Changes to a minibinder against a pyridoxamine 5'-phosphate oxidase family protein from Streptomycetaceae

Target sequence: MPSTAGPRQSVALDGSEALRLLGSVSLGRIVFTQHALPTIRPVNHLLDNGSIIIRTHEGSALTSHTRHSNASNGSDRPGGSEGSDGPGVVVAYEADDIDPATRLGWSVVVTGYARLVTDPRELARYRALLHPWVQQTMDYTVRIHPDLVTGIRLIAVDEPVAGPPAAE

Starting binder: SDDDDDEEAVVERYLRFMKRAIKMYAGRPDKKEILEFIKAVFLRRMELELGKPLSKKNLKKFQKKFEKMLKKADDDDDDDS

Computed backbone of the complex, before any changes:
Amino acid sequence: MPSTAGPRQSVALDGSEALRLLGSVSLGRIVFTQHALPTIRPVNHLLDNGSIIIRTHEGSALTSHTRHSNASNGSDRPGGSEGSDGPGVVVAYEADDIDPATRLGWSVVVTGYARLVTDPRELARYRALLHPWVQQTMDYTVRIHPDLVTGIRLIAVDEPVAGPPAAE
Amino acid sequence: SDDDDDEEAVVERYLRFMKRAIKMYAGRPDKKEILEFIKAVFLRRMELELGKPLSKKNLKKFQKKFEKMLKKADDDDDDDS
């Protein structure tokens, strides 16, 4: 017996509201390409100081061209080189909260640079804060900067007296 | 009229996002791959937002305006002296 939700309408969210909503859930999907093939991985996230933090197996694919992990490459030089330890990869990150019965809710996509978190204090902190949905034998902690933020809210359409479906 | 206007408004909003993406990644040697990735993401997002695929007309408009913005960004990069 089909019990379907009514029609929906979308409303654009502004970027700050979209980020706040993304931060209100803990499960999302990172999207990136590997040699022109799209890859989508569900991950846990949190929003910390305006950035999305995740734990994932896909760290090496996300950092492409990482030649080494030599500690001598560490940032012992003071200065504003935070989050610039190596080249980032551009990813999309999606989170949503859509009721499957009504099909209403919201969906947010962030596009931006993803980089490995390498600072041991940050790693320890994020490992305490993020609990993965899946068991992993090795993972990476990745920071995604929300360079572009798009979001929509899916709401019920008001029932106007004009425009009933003309099904025959 | 209203449906066509709603669809065009969505397309214009995503073109503004594409313009920002072009500026943001202009210095990347892989910018073409990055921007094609973002374009594919945005095409899918527009479909979700509209509840239907873009019309043929608006799909072509989006693609043509995107290519024009890319060409302009390349020309500005050359002429920035």

Every structure and effect on binding here is a model's best guess, computed rather than measured.

If I34V is tested, it should come out about level with the starting design, which remains the parent. Ile34, in the binder's second helix, rests against target Val90, and valine keeps that contact. The extra carbon of isoleucine seems to add little.

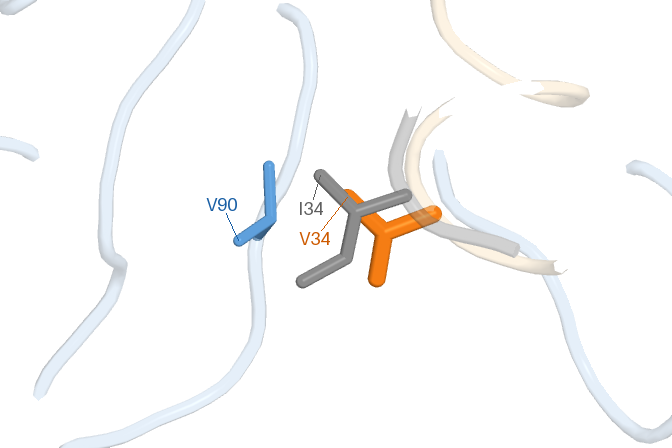
I34V beside target Val90, with the old side chain gray, the new one orange and the target blue. Here and below, any dashes link polar atoms that lie close in one sampled model; the text goes by what most predictions agree on, which may be fewer bonds.

Under the L48N mutant, the predicted interaction is disfavoured. Leu48, late in the second helix, lies against target Ile152, whereas the asparagine mutant has no reliable docked position. A polar amide is probably a poor partner for this hydrocarbon surface.

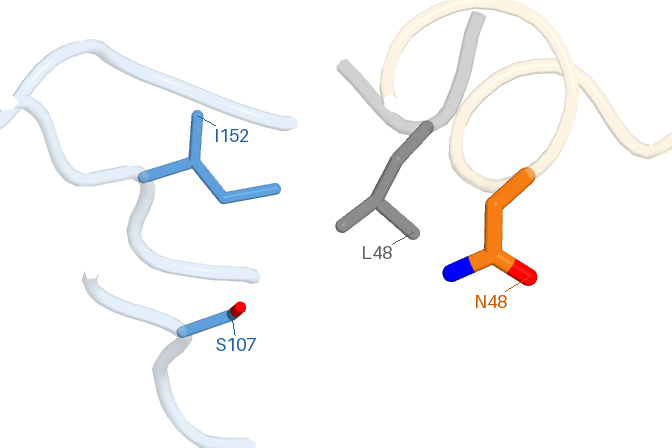
L48N with target Ser107 and Ile152.

Here R13A lowers predicted binding. Arg13, in the first helix, touches target Ala12, and with alanine the binder's placement becomes uncertain. The long side chain may supply useful reach, though this one contact hardly explains the loss.

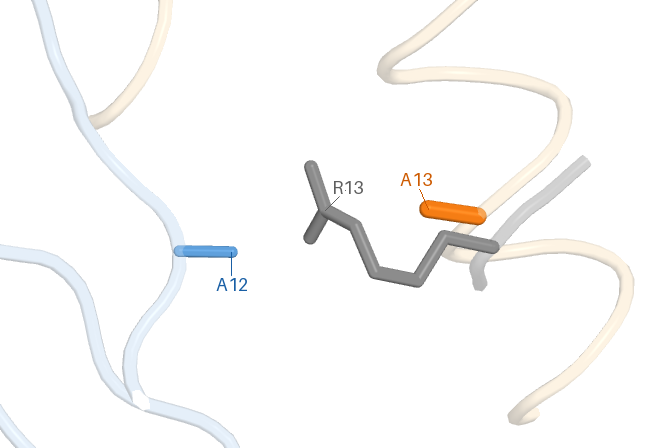
R13A with target Ala12.

As far as modelled binding goes, R28E is beneficial. Arg28, in the loop between the first two helices, hydrogen-bonds to the backbone of target Gly88 and leans on target Tyr113. Glutamate gives up the Gly88 bond, but keeps the packing and hydrogen-bonds to Tyr113 itself. A carboxylate is a good acceptor for a tyrosine hydroxyl, which may explain the gain. This mutant becomes the parent.

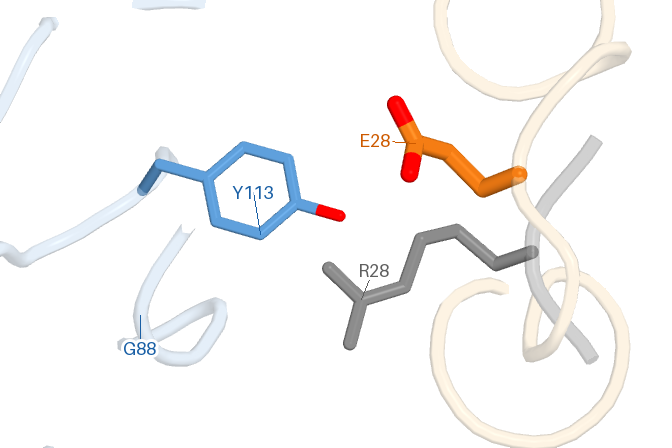
R28E with target Gly88 and Tyr113.

If I38M is tested, it should fall far behind the parent. Ile38, in the second helix, sits against target Thr111 and Leu148, and the methionine mutant cannot be placed with confidence. The site may need the compact, branched shape of isoleucine as well as its hydrophobicity.

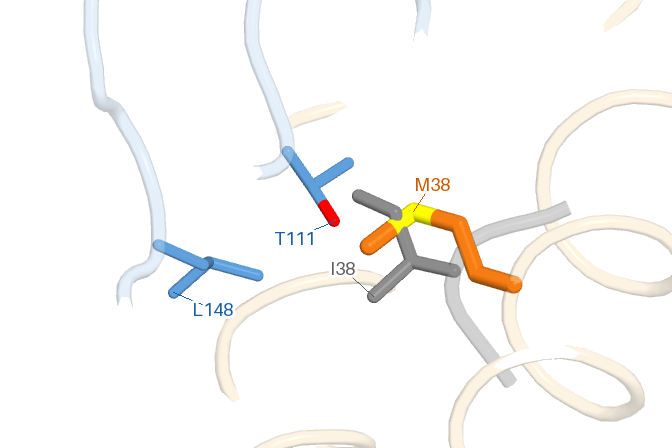
I38M with target Thr111 and Leu148.

Under F37Y, interaction with the target is expected to be strongly disfavoured. Phe37, in the second helix, covers target Phe32, Val90, Val91 and Ala92. Tyrosine adds only a hydroxyl, yet no dependable complex emerges. This nonpolar patch plausibly lacks room or a bonding partner for that group.

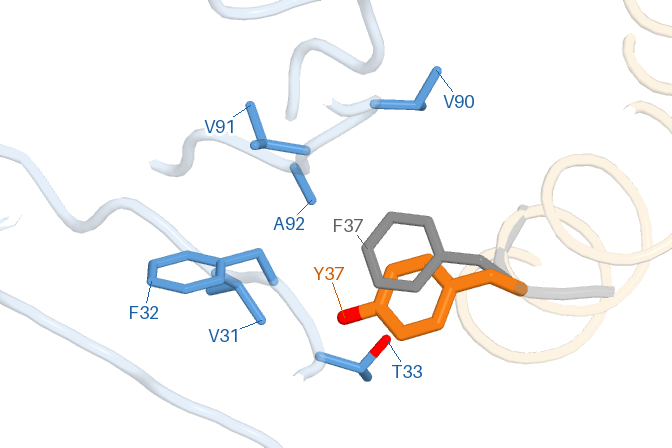
F37Y overlaid on the parent's pose, with target Val31, Phe32, Thr33, Val90, Val91 and Ala92.

Here A21Q sharply lowers predicted binding. Ala21, in the first helix, only grazes target Leu148, and glutamine leaves the docking unresolved. Such light contact may mark a tight gap that a larger, polar side chain cannot enter.

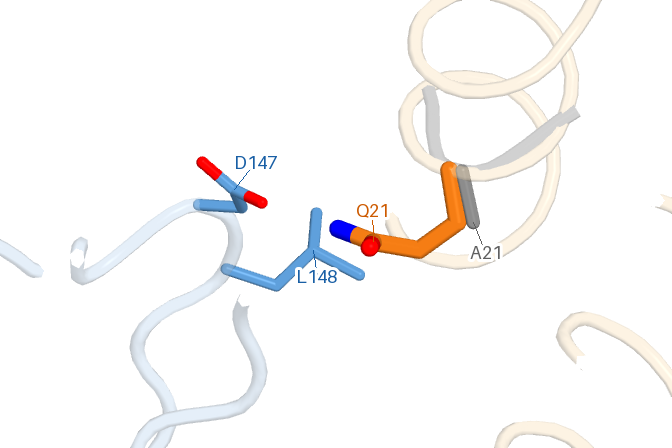
A21Q overlaid on the parent's pose, with target Asp147 and Leu148.

For modelled binding, M24K/E49K is highly detrimental. Met24, in the first helix, lies against target Asp147. Glu49, at the end of the second, contacts target Ile152 and bonds through its backbone to target Ser10. The double mutant has no trustworthy pose, even though Lys24 might in principle pair with Asp147. The loss cannot be assigned to either change alone.

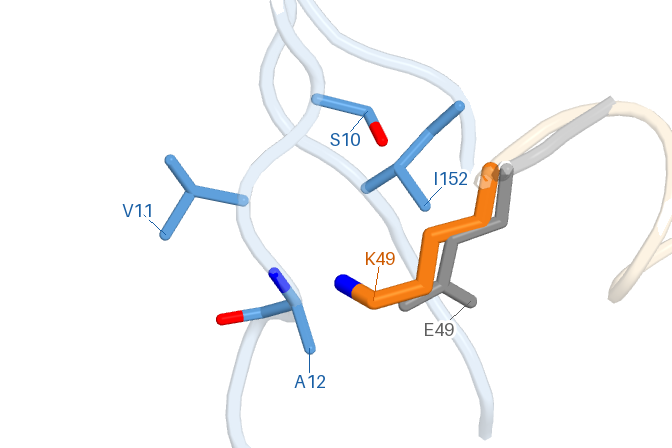
E49K from the double mutant, overlaid on the parent's pose, with target Ser10, Val11, Ala12 and Ile152.

If E49D is tested, it should trail the parent. Aspartate keeps the negative charge, the backbone bond to target Ser10 and the contact with target Ile152, so the contacts do not explain the drop. Its shorter reach or weaker preference for a helix could matter.

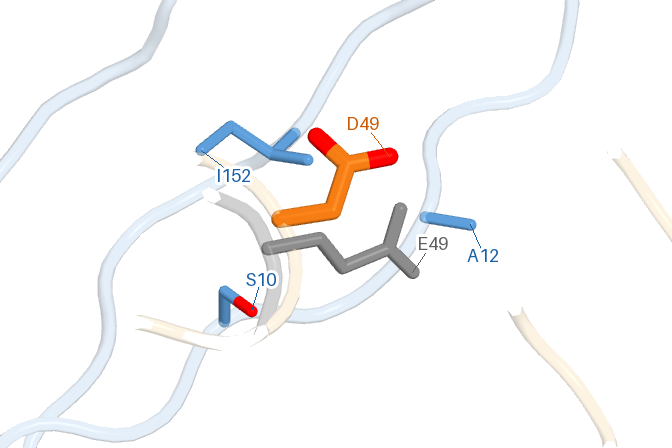
E49D with target Ser10, Ala12 and Ile152.

Under F37M, the predicted interaction is strongly favoured. Methionine keeps the ring's contacts with target Phe32 and Val91, drops Val90 and Ala92, and reaches Val31. Elsewhere, binder Tyr25 gains a hydrogen bond to target Thr111, binder Glu33 meets target Thr33, and binder Val41 meets target Val31, while binder Glu49 loses its backbone bond to target Ser10. A flexible, nonpolar chain may let the binder settle against the target's strands better than either aromatic ring does. This mutant is the new parent.

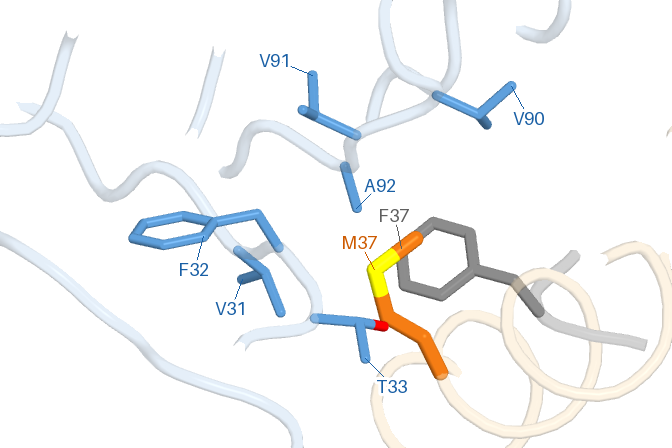
F37M with target Val31, Phe32, Thr33, Val90, Val91 and Ala92.

Here V41I reduces predicted binding. Val41, in the second helix, touches both target Val31 and Val109, but isoleucine keeps only Val109. Binder Phe42 gains target Thr150, binder Leu48 trades target Ile98 for Ile152, and binder Arg45 loses Ile152. The extra carbon seems to nudge the helix out of its fit.

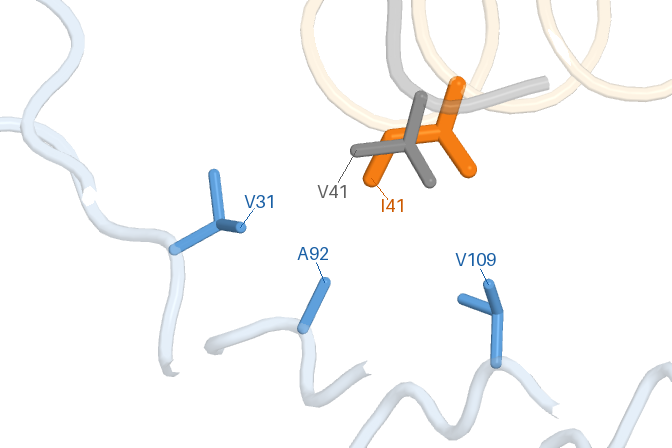
V41I with target Val31, Ala92 and Val109.

As far as expected binding goes, I34W/F42M is very detrimental. In the parent's second helix, Ile34 contacts target Val90, and Phe42 contacts target Val109 and Leu148. The mutant finds no convincing placement. Tryptophan may be too bulky, or methionine may replace the ring poorly, but the two effects cannot be separated.

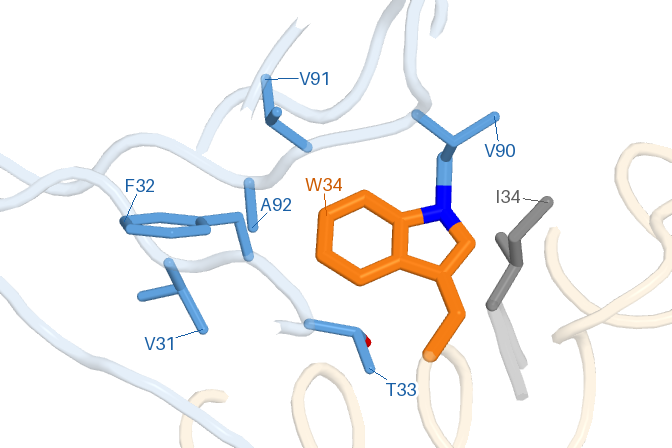
I34W from the double mutant, with target Val31, Phe32, Thr33, Val90, Val91 and Ala92.

If M24L/I38S is tested, it should land well behind the parent. Leu24 keeps methionine's contact with target Asp147 but loses Leu148, and Ser38 only brushes target Thr111, where isoleucine packed. Binder Tyr25 loses its bond to Thr111 and binder Leu48 leaves target Leu154, although binder Arg45 gains contact with target Ser107. Thinner nonpolar packing is a plausible cause, with either change possibly responsible.

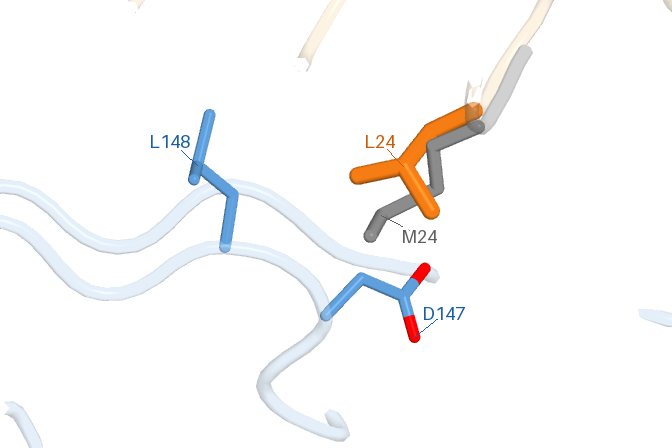
M24L from the double mutant, with target Asp147 and Leu148.

Under E33A/L48I, the modelled interaction is favoured. Both changes lie in the second helix. Ala33 makes only faint contact with target Thr33, where glutamate packed. Ile48 keeps the backbone bond to target Arg8 but loses leucine's contacts with target Ile98 and Leu154. Meanwhile binder Met37 reaches Thr33, binder Glu28 reaches target Val90, and the backbone of binder Glu49 bonds to Arg8. The gain may come from these neighbouring adjustments, and neither change can be credited alone. Both are carried into the new parent.

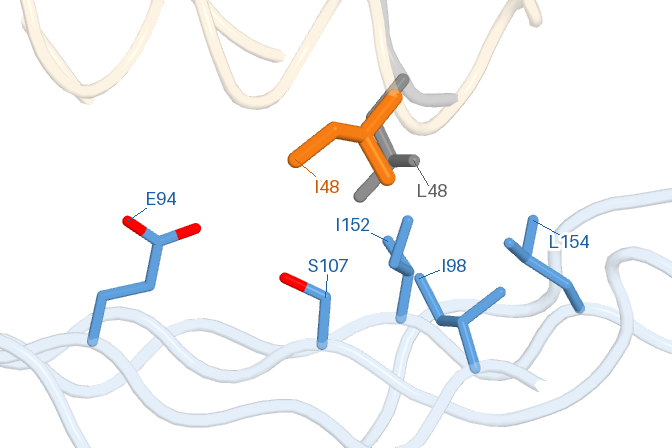
L48I from the double mutant, with target Glu94, Ile98, Ser107, Ile152 and Leu154.

Here V41L weakens predicted binding. Leucine keeps target Val31 and loses Val109, the reverse of isoleucine. Binder Phe42 moves from target Val109 and Leu148 to Thr150, binder Tyr25 loses a bond to the backbone of target Gly112, and binder Arg45 gains one to target Ser107. Both larger residues give up one of valine's partners, suggesting a space sized for valine.

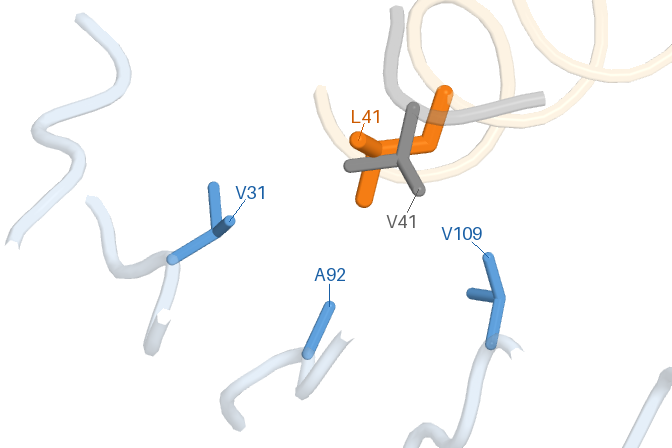
V41L with target Val31, Ala92 and Val109.

For computed binding, E49A is strongly detrimental. Glu49 now bonds to target Arg8 through its backbone and to target Ser10 through its side chain, and packs against Ser10 and Ile152. Alanine makes only a backbone bond to Ser10. Binder Arg45 loses its side-chain bond and packing with target Thr150, and binder Phe42 leaves target Val109. New contacts from Arg45 to target Ser107 and from binder Ile48 to target Ile152 apparently do not compensate. Since aspartate also falls short, glutamate's length probably matters along with its polar tip.

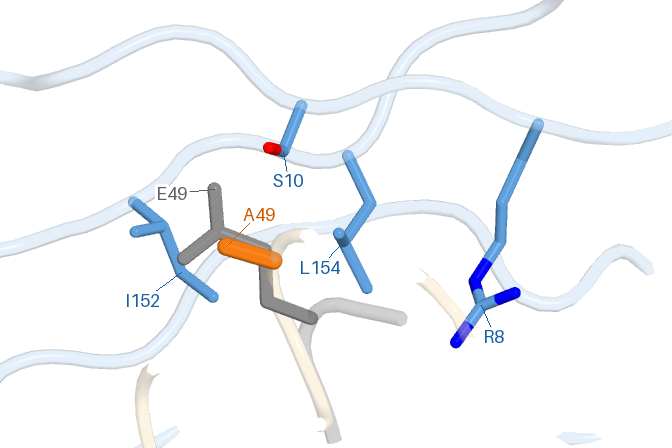
E49A with target Arg8, Ser10, Ile152 and Leu154.

The best design overall carries R28E/E33A/F37M/L48I. It is predicted to bind far better than the starting design, with a confidently modelled interface.

Final binder: SDDDDDEEAVVERYLRFMKRAIKMYAGEPDKKAILEMIKAVFLRRMEIELGKPLSKKNLKKFQKKFEKMLKKADDDDDDDS

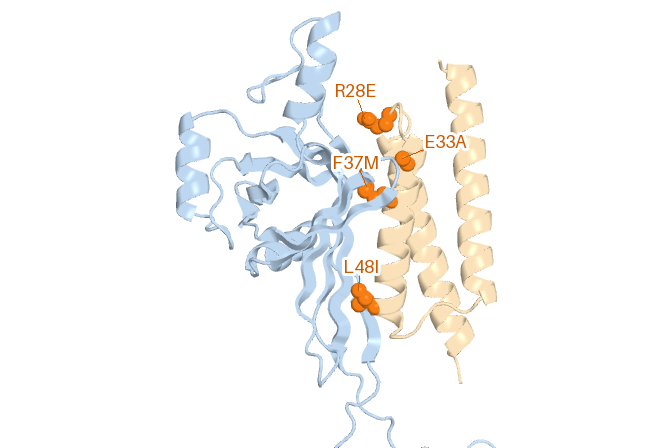
The whole final complex, with the target pale blue, the binder pale orange and the side chains that differ from the start as orange spheres.

Against this target, the predictions favour closely sized nonpolar side chains along the binder's second helix. Flexible Met37 covers target Val31, Phe32, Thr33 and Val91, branched Ile38 meets Thr111, and small Val41 spans Val31 and Val109. Binder position 34 accepts isoleucine or valine against target Val90. Binder Phe42, on target Val109 and Leu148, is never tested alone, and Ala33 and Ile48 are supported only as a pair.

Polar contacts flank this core, with glutamate favoured at binder position 28, beside target Tyr113, and at 49, beside target Arg8 and Ser10. Binder Tyr25 bonds to target Thr111, Gly112 and Asp147, and binder Arg45 to target Ser107 and Thr150, though neither is varied. In the first helix, the predictions favour keeping Arg13 long and Ala21 small.

Within the binder, they disfavour an aromatic ring at 37, especially tyrosine, methionine at 38, larger side chains at 41, asparagine at 48 and shorter side chains at 49. The pairs M24K/E49K, I34W/F42M and M24L/I38S are also predicted to be best avoided.